Engineer: The target is a DUF1871 family protein from Myroides, or possibly one domain of it. Its sequence is: MKKQSAINQILSEWDPLAIGDHQIAEDEYQTYIPGIIKNIDNKENLISYLENILVNKLEVGYEPNNEIHKRELLAIVDKIINVK

The starting binder is a nanobody: QVQLVESGGGLVRPGGSLRLSCAASGSIDGIARMGWYRQAPGKQRELVARIISAVRINYADSVKGRFTISRDNAKNAVYLQMNSLKPEDTAVYYCNADGAYDPDDEYWGQGTQVTVSS

The two are predicted to dock like this:
């Protein structure tokens, strides 16, 4: 069972860049899957990795101190760590 | 390790065009953003263009409308098409990339000289 494919689907449906096109979104987000897998066994590390990516690489206006932004991210993190 | 190699620089008259290429070697799964900076003699290095994502590209105001950046993920390459060149564009142009796997990683090429002169 491929963790990478399941994670890519979660990221593409979440689509923080608002790409819209699912194939383009899959191609874009697959770049970050190795880093996600590196951090998948520690929830706090995964949150920190994804916050870094949202702020510093994708530049999507994510604010770690914004309660709504954080809750949305945590929902995605929960989906990722539950991939089997 | 990612290594960046630039090519395409040269001497051109004002109004001319050049196309810069930058090929990244090594593991592509480690690269997030790619772009171009330039440094003229006696000046600080400045951003020229950067591809942040498939849908977001940043250009310096001084090159907007004249320069076009593009990326070919299959070839691990980024390109800078430079049109309507001016003497003020004379500089060493550096390819730059940063890491996706390790977000603290940053890579620079050796630079390629662009000279716009009569």
């Amino acid at each position: 069972m491929k963790k990478q494919s399941a994670i890519n689907q979660i990221l593409s449906e979440w689509d923080p860049l608002a790409i819209g096109d699912h194939q383009i979104a899959e191609d874009e987000y697959q770049t970050y899957i190795p880093g996600i897998i590196k951090n998948i066994d520690n929830k706090e590390n995964l949150i920190s990795y994804l916050e870094n990516i949202l702020v510093n690489k994708l530049e999507v206006g994510y604010e770690p101190n914004n309660e709504i932004h954080k809750r949305e991210l945590l929902a995605i993190v929960d989906k990722i760590i539950n991939v089997k | 390790q990612v290594q960046l190699v630039e090519s395409g620089g040269g001497l051109v008259r004002p109004g001319g065009s050049l196309r810069l290429s930058c090929a990244a070697s090594g593991s592509i799964d480690g690269i997030a953003r790619m772009g171009w900076y330039r440094q003229a003699p006696g000046k600080q290095r400045e951003l020229v263009a950067r591809i942040i994502s498939a849908v977001r590209i940043n250009y310096a105001d001084s090159v907007k409308g004249r320069f076009t950046i593009s990326r070919d993920n299959a070839k691990n390459a980024v390109y800078l098409q430079m049109n309507s060149l001016k003497p003020e564009d004379t500089a060493v142009y550096y390819c730059n990339a940063d890491g996706a796997y390790d977000p603290d990683d940053e890579y620079w090429g050796q630079g390629t000289q662009v000279t716009v002169s009569s």

Where does it sit?

Analyst: Mostly on helices, among target residues E28, T31, Y32, P34, K38, Y49, N52 and K57, with L17, I19 and E59 contributed by loops. All three of the nanobody's CDR loops take part. Numbering is sequential along each chain, with no antibody scheme. Structures and binding effects alike come from computation, not measurement.

Engineer: What does the binder mutant D29I/R56K/G99D do?

Analyst: D29 in CDR1 has no stable contact, R56 in CDR2 hydrogen-bonds to the backbone of target E59, and G99 in CDR3 grazes target K57. The mutant is expected to be a much stronger binder and becomes the best design so far. I29 rests against target P34, K56 adds a salt bridge to its backbone bond with E59, and D99 remains marginal. Binder D102 also gains a salt bridge to target K38. Nonpolar contact and charge pairing both plausibly help, though no substitution can be credited alone.

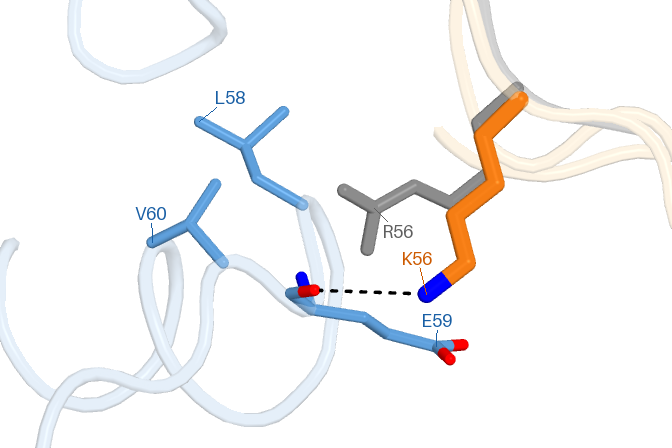
R56K is shown near target L58, E59 and V60, with the old side chain gray, the new one orange and target residues blue. Throughout, dashed lines are the polar contacts of just the one model drawn; the text counts only contacts that most of the models share.

Engineer: With those carried forward, what about I31W/R33V/Y101I?

Analyst: In CDR1, I31 skims target T31, while R33 lies against target K57, bonds to the N56 backbone and pairs with E59. Y101 in CDR3 covers target P34, G35 and K38, with a backbone hydrogen bond to K38. The combination is predicted to be strongly deleterious. V33 keeps only the K57 contact, I101 loses K38, and W31 adds nothing. The lost polar contacts may explain it.

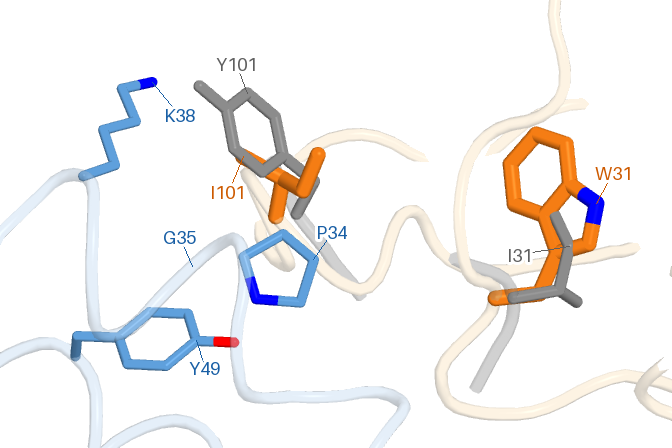
Y101I and I31W are shown with target P34, G35, K38 and Y49.

Engineer: And S53G/A54V, both in CDR2?

Analyst: S53 touches target L17, and the A54 backbone hydrogen-bonds to target E28. This is expected to be a far weaker binder than the best design so far. No reliable pose emerges, so I can only suggest that glycine loosens the loop or branched valine crowds it.

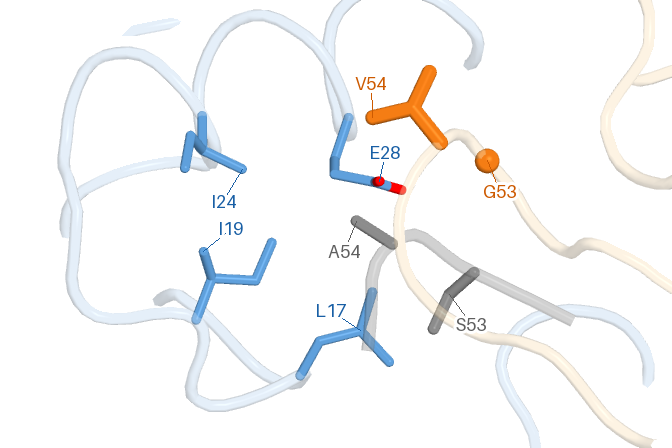
A54V and S53G appear with target L17, I19, I24 and E28.

Engineer: How does G30T/R50K/A54G fare?

Analyst: G30 in CDR1 and R50 in CDR2 only brush target T31 and E59, respectively, while A54 has its bond to E28. The predicted effect is severely deleterious, and the binder's placement is uncertain. Glycine can make the same backbone bond, but may hold that geometry less well.

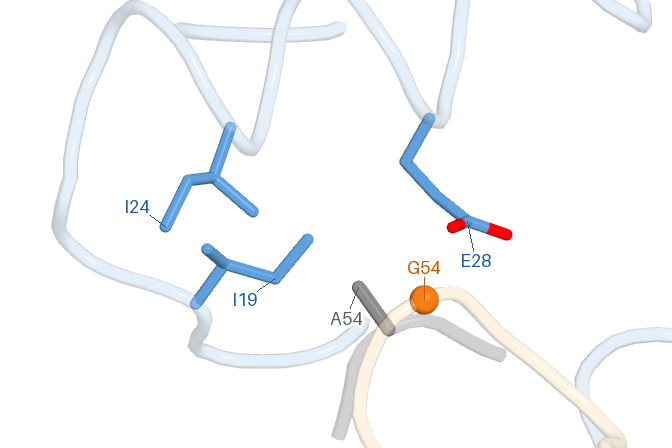
A54G is overlaid on the earlier pose beside target I19, I24 and E28.

Engineer: What happens with I31L/A32H/A54R?

Analyst: A32 in CDR1 nestles against target Y32 and K57, I31 skims target T31, and A54 bonds to target E28. A much weaker binder is expected, with no dependable contacts to inspect. Arginine might seem suited to a nearby glutamate, but either alanine may occupy a space too tight for its replacement.

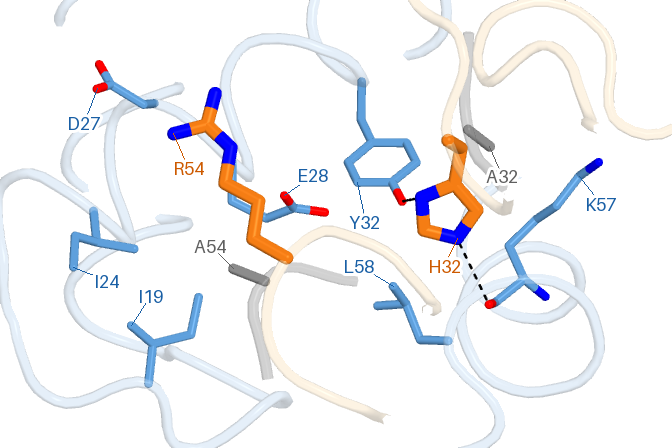
A32H and A54R are shown with target residues including D27, E28, Y32 and K57.

Engineer: What about two leucines, V55L/Y101L?

Analyst: V55 in CDR2 meets the nonpolar target pair L17 and I19, and Y101 lies across target P34, G35 and K38. Together they are predicted to be highly deleterious. The pose is unresolved, but since leucine is hydrophobic, shape may matter as much as greasiness at these patches.

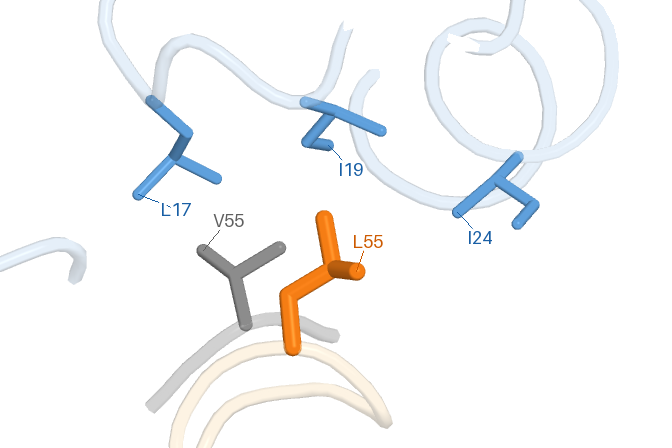
V55L is laid onto the earlier pose near target L17, I19 and I24.

Engineer: And A32Y/S53Y/Y101V?

Analyst: Binder A32 contacts target Y32 and K57, S53 contacts target L17, and Y101 covers the target's P34 patch. This mutant is expected to be a far weaker binder and cannot be placed with confidence. Rings replacing two small side chains could clash, while valine offers less surface at 101.

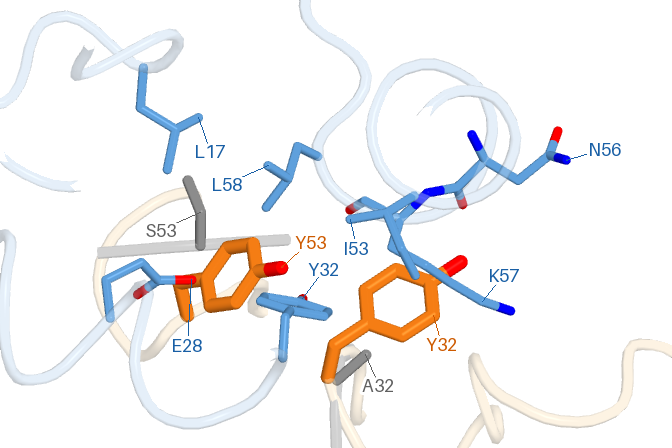
S53Y and A32Y are overlaid on the earlier pose with target residues including L17, E28, Y32 and K57.

Engineer: What does D98E/Y101F do in CDR3?

Analyst: D98 both lies against target K57 and forms a salt bridge with it, and Y101 has its patch and backbone bond to target K38. The pair is predicted to be strongly deleterious. E98 retains the salt bridge but loses the packing, while F101 retains the packing but loses the bond. Binder framework residue N73 gains a hydrogen bond to target D27. The longer acid may fit poorly, though the two effects are not separated here.

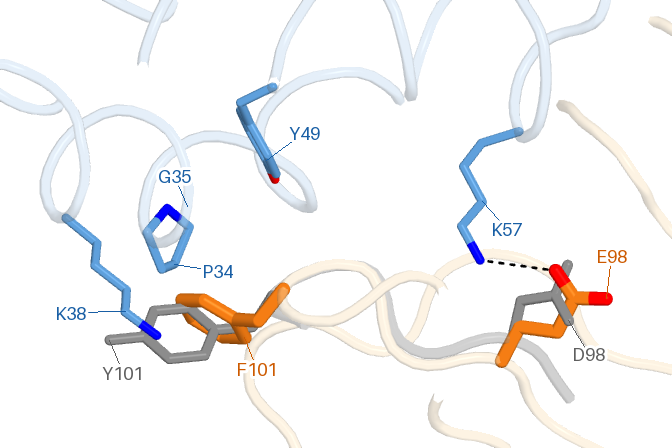
Y101F and D98E appear with target P34, G35, K38, Y49 and K57.

Engineer: How about A32K/A100P/Y101F?

Analyst: A32 and the CDR3 residue A100 both touch target Y32, the A100 backbone bonds to target Y49, and Y101 covers the P34 patch. The prediction is a much weaker binder, without a trustworthy pose. Lysine could repel target K57, and proline restricts the backbone and removes its amide hydrogen.

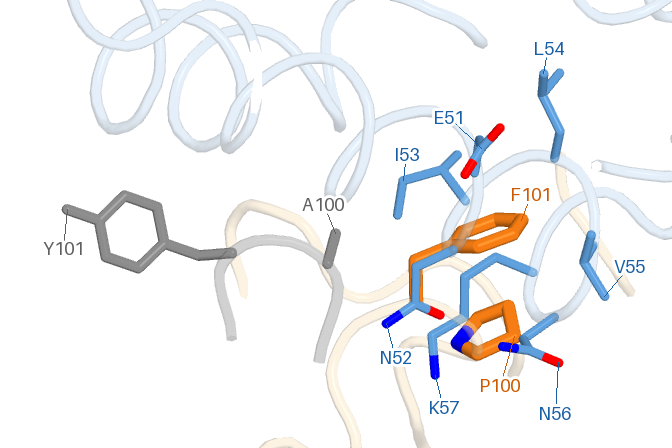
Y101F and A100P are laid onto the earlier pose with target residues E51 through K57.

Engineer: And R33K/Y101F?

Analyst: R33 engages target N56, K57 and E59, with its positive charge close to that of K57, and Y101 contacts target P34, G35 and K38. This is predicted to be about neutral, so the best design so far stands. K33 preserves arginine's contacts without the close like charges. F101 keeps its packing but not the backbone bond, and binder N73 again bonds to target D27. Phenylalanine thus seems tolerable, which casts suspicion on D98E earlier, unless K33 is offsetting a cost.

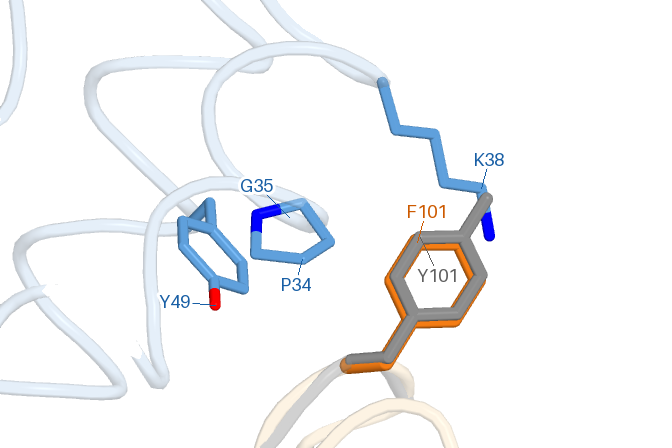
Y101F is shown against target P34, G35, K38 and Y49.

Engineer: What comes of I31V/I52L/V55P?

Analyst: I52 in CDR2 leans on target L58 and E59, V55 on target L17 and I19, and I31 only lightly on target T31. The set is predicted to be severely deleterious. There are no reliable contacts to explain why, though proline or the shifted branching at 52 could reshape CDR2.

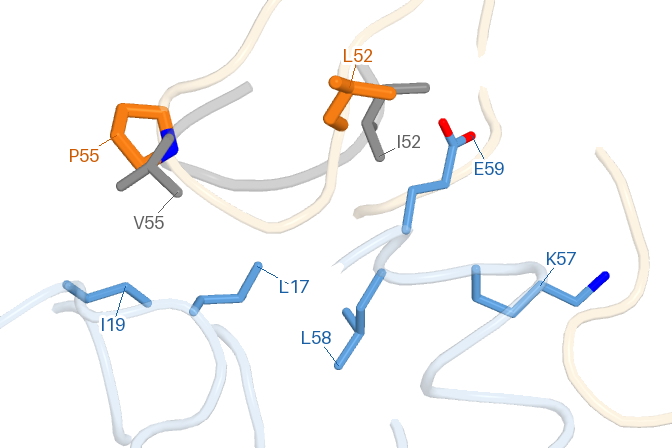
I52L and V55P are overlaid on the earlier pose with target L17, I19, K57, L58 and E59.

Engineer: What about S53L/D98E?

Analyst: S53 sits against target L17, and D98 pairs with target K57. A far weaker binder is expected, and its position is unclear. That fits the suspicion about glutamate at 98, but leucine could also be too large for 53.

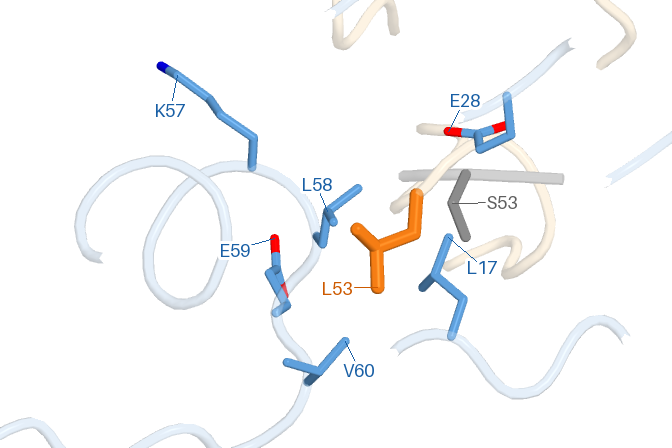
S53L is laid onto the earlier pose with target residues including L17, E28 and L58.

Engineer: And D99L/P103E, both in CDR3?

Analyst: D99 grazes target K57, while P103 rests on target Y49 and N52 and bonds to K57 through its backbone. The predicted effect is strongly deleterious, with no convincing pose. A charge may be unwelcome against the Y49 ring, or losing the acid near K57 may cost something.

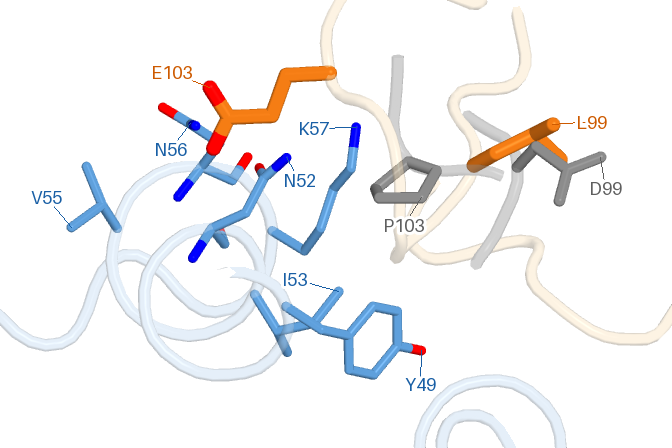
P103E and D99L are overlaid on the earlier pose with target residues including Y49, N52 and K57.

Engineer: How does I29L/M34A/A100I compare?

Analyst: I29 touches target P34, M34 in CDR1 has no consistent partner, and A100 contacts target Y32 and Y49. It is expected to be a much weaker binder, and the pose is too uncertain to explain that. Position 34 usually faces a nanobody's core, so alanine might undermine CDR1, while isoleucine might crowd position 100.

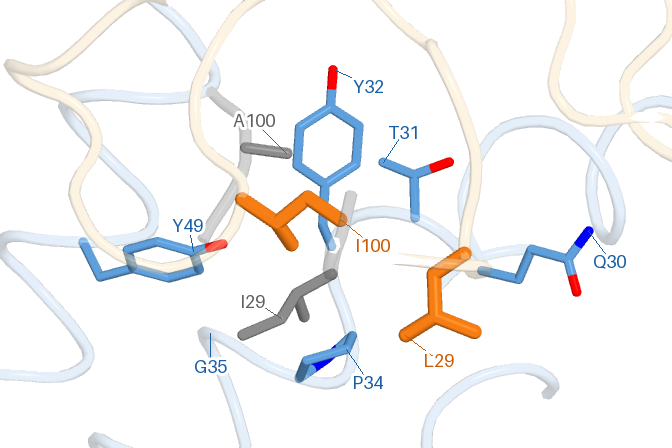
A100I and I29L appear with target residues including T31, Y32, P34 and Y49.

Engineer: What does I52Q/K56H do?

Analyst: I52 lies against target L58 and E59, and K56 holds E59 by a salt bridge and a hydrogen bond. These substitutions are predicted to be highly deleterious together. No clear pose results, but glutamine is less hydrophobic, and mostly uncharged histidine would probably give up the salt bridge.

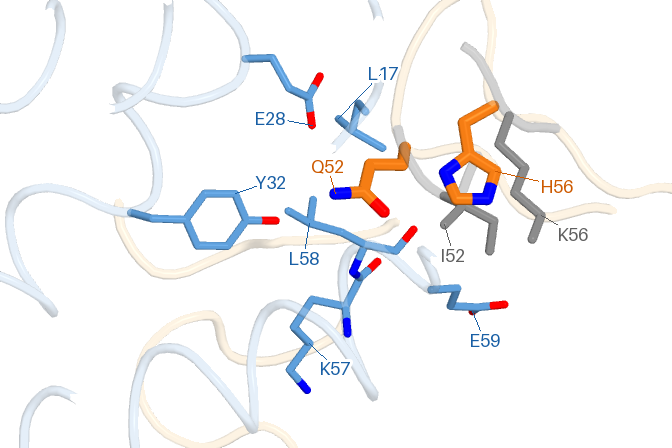
I52Q and K56H are laid onto the earlier pose with target residues including K57, L58 and E59.

Engineer: And I29M/R33Q in CDR1?

Analyst: I29 rests on target P34, and R33 reaches target N56, K57 and E59. The mutant is expected to be a far weaker binder, with no settled placement. Flexible methionine may fit P34 less well, and glutamine cannot form a salt bridge, so either could contribute.

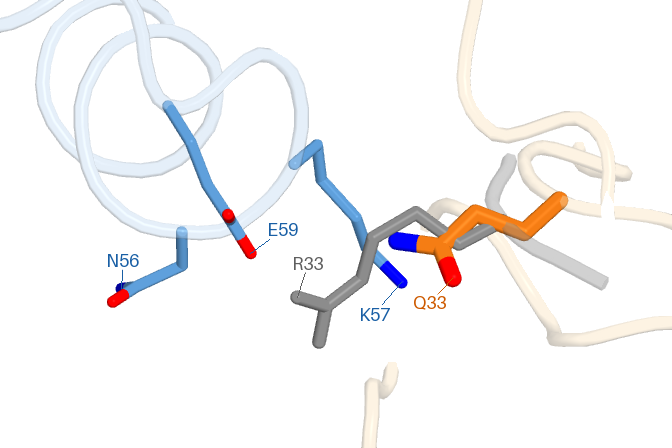
R33Q is shown with target N56, K57 and E59.

Engineer: What about R33Q/P103V?

Analyst: R33 has those same partners, and P103 contacts target Y49, N52 and K57. This pair is predicted to be beneficial and is carried forward in the best design so far. Q33 hydrogen-bonds to target E59 and the backbones of N56 and K57, and V103 preserves proline's contacts. The binder's I31 backbone now bonds to target T31, and its N73 touches and bonds to target D27, although Y101 loses its bond to target K38. Glutamine may supply polar contacts without repelling K57, and valine may let CDR3 adjust. Neither is isolated, but Q33 evidently can fit, making I29M the likelier problem in the previous mutant.

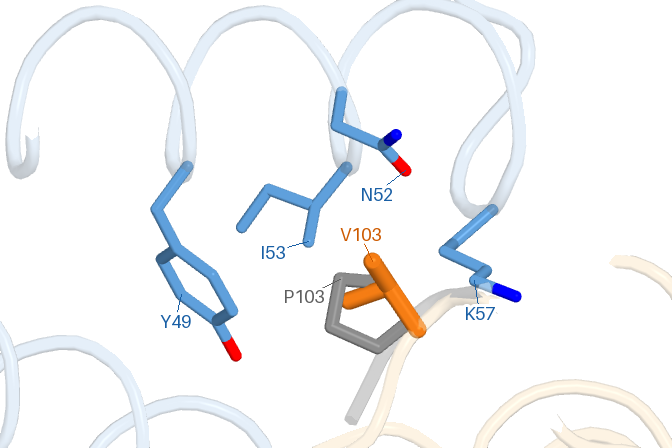
P103V appears with target Y49, N52, I53 and K57.

Engineer: From there, what does A32R/E106D do?

Analyst: A32 is still tucked against target Y32 and K57, and E106 in CDR3 makes no lasting contact. The prediction is strongly deleterious, with no dependable pose. Arginine would bring bulk and positive charge beside K57. Every mutant that enlarges position 32 has fared badly, though always alongside other substitutions.

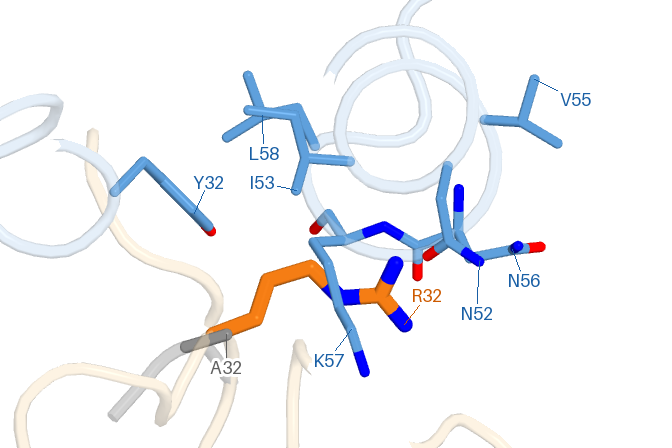
A32R is overlaid on the earlier pose with target residues including Y32, K57 and L58.

Engineer: And I31Y/D98W/V103Q?

Analyst: The I31 backbone bonds to target T31, D98 pairs with target K57, and V103 lies on target Y49 and N52. A much weaker binder is expected. Its contacts cannot be established, but tryptophan removes the charge facing K57, and glutamine may suit Y49 less than a compact nonpolar group does.

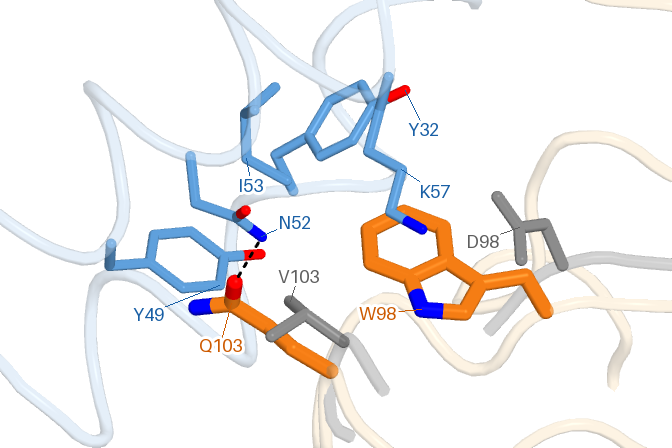
V103Q and D98W are shown with target Y32, Y49, N52, I53 and K57.

Engineer: Which design is best overall?

Analyst: The one carrying D29I/R33Q/R56K/G99D/P103V. It is expected to be a much stronger binder than the start, and its interface is confidently predicted. Its sequence is: QVQLVESGGGLVRPGGSLRLSCAASGSIIGIAQMGWYRQAPGKQRELVARIISAVKINYADSVKGRFTISRDNAKNAVYLQMNSLKPEDTAVYYCNADDAYDVDDEYWGQGTQVTVSS

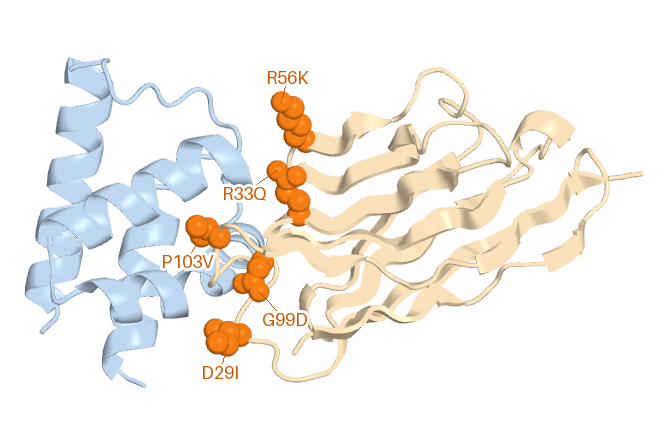
The whole final complex has the target in pale blue and the binder in pale orange, with side chains that differ from the start as orange spheres.

Engineer: So what does this target want from a binder?

Analyst: The predictions favor a polar network around target K57 and E59. On the binder, that means aspartate at 98 facing K57, lysine at 56 facing E59, and a hydrogen-bond donor at 33. Glutamine fills that role in the best design, while arginine and lysine also fit.

Around this they favor closely matched nonpolar contacts: I29 on target P34, I52 against target E59, V55 on target L17 and I19, valine or proline at 103 on target Y49 and N52, and an aromatic ring at 101 over target P34, G35 and K38. Binder A32, S53, A54 and A100 stay small, probably allowing the close approach needed for backbone bonds to target E28 and Y49.

Because substitutions came in groups, preferences at single positions remain inferences. With that caution, the predictions argue against bulk at the small positions, new glycines or prolines in CDR2, aliphatic replacements at 101, polar side chains at 52 or 103, and lengthening or removing the acid at 98.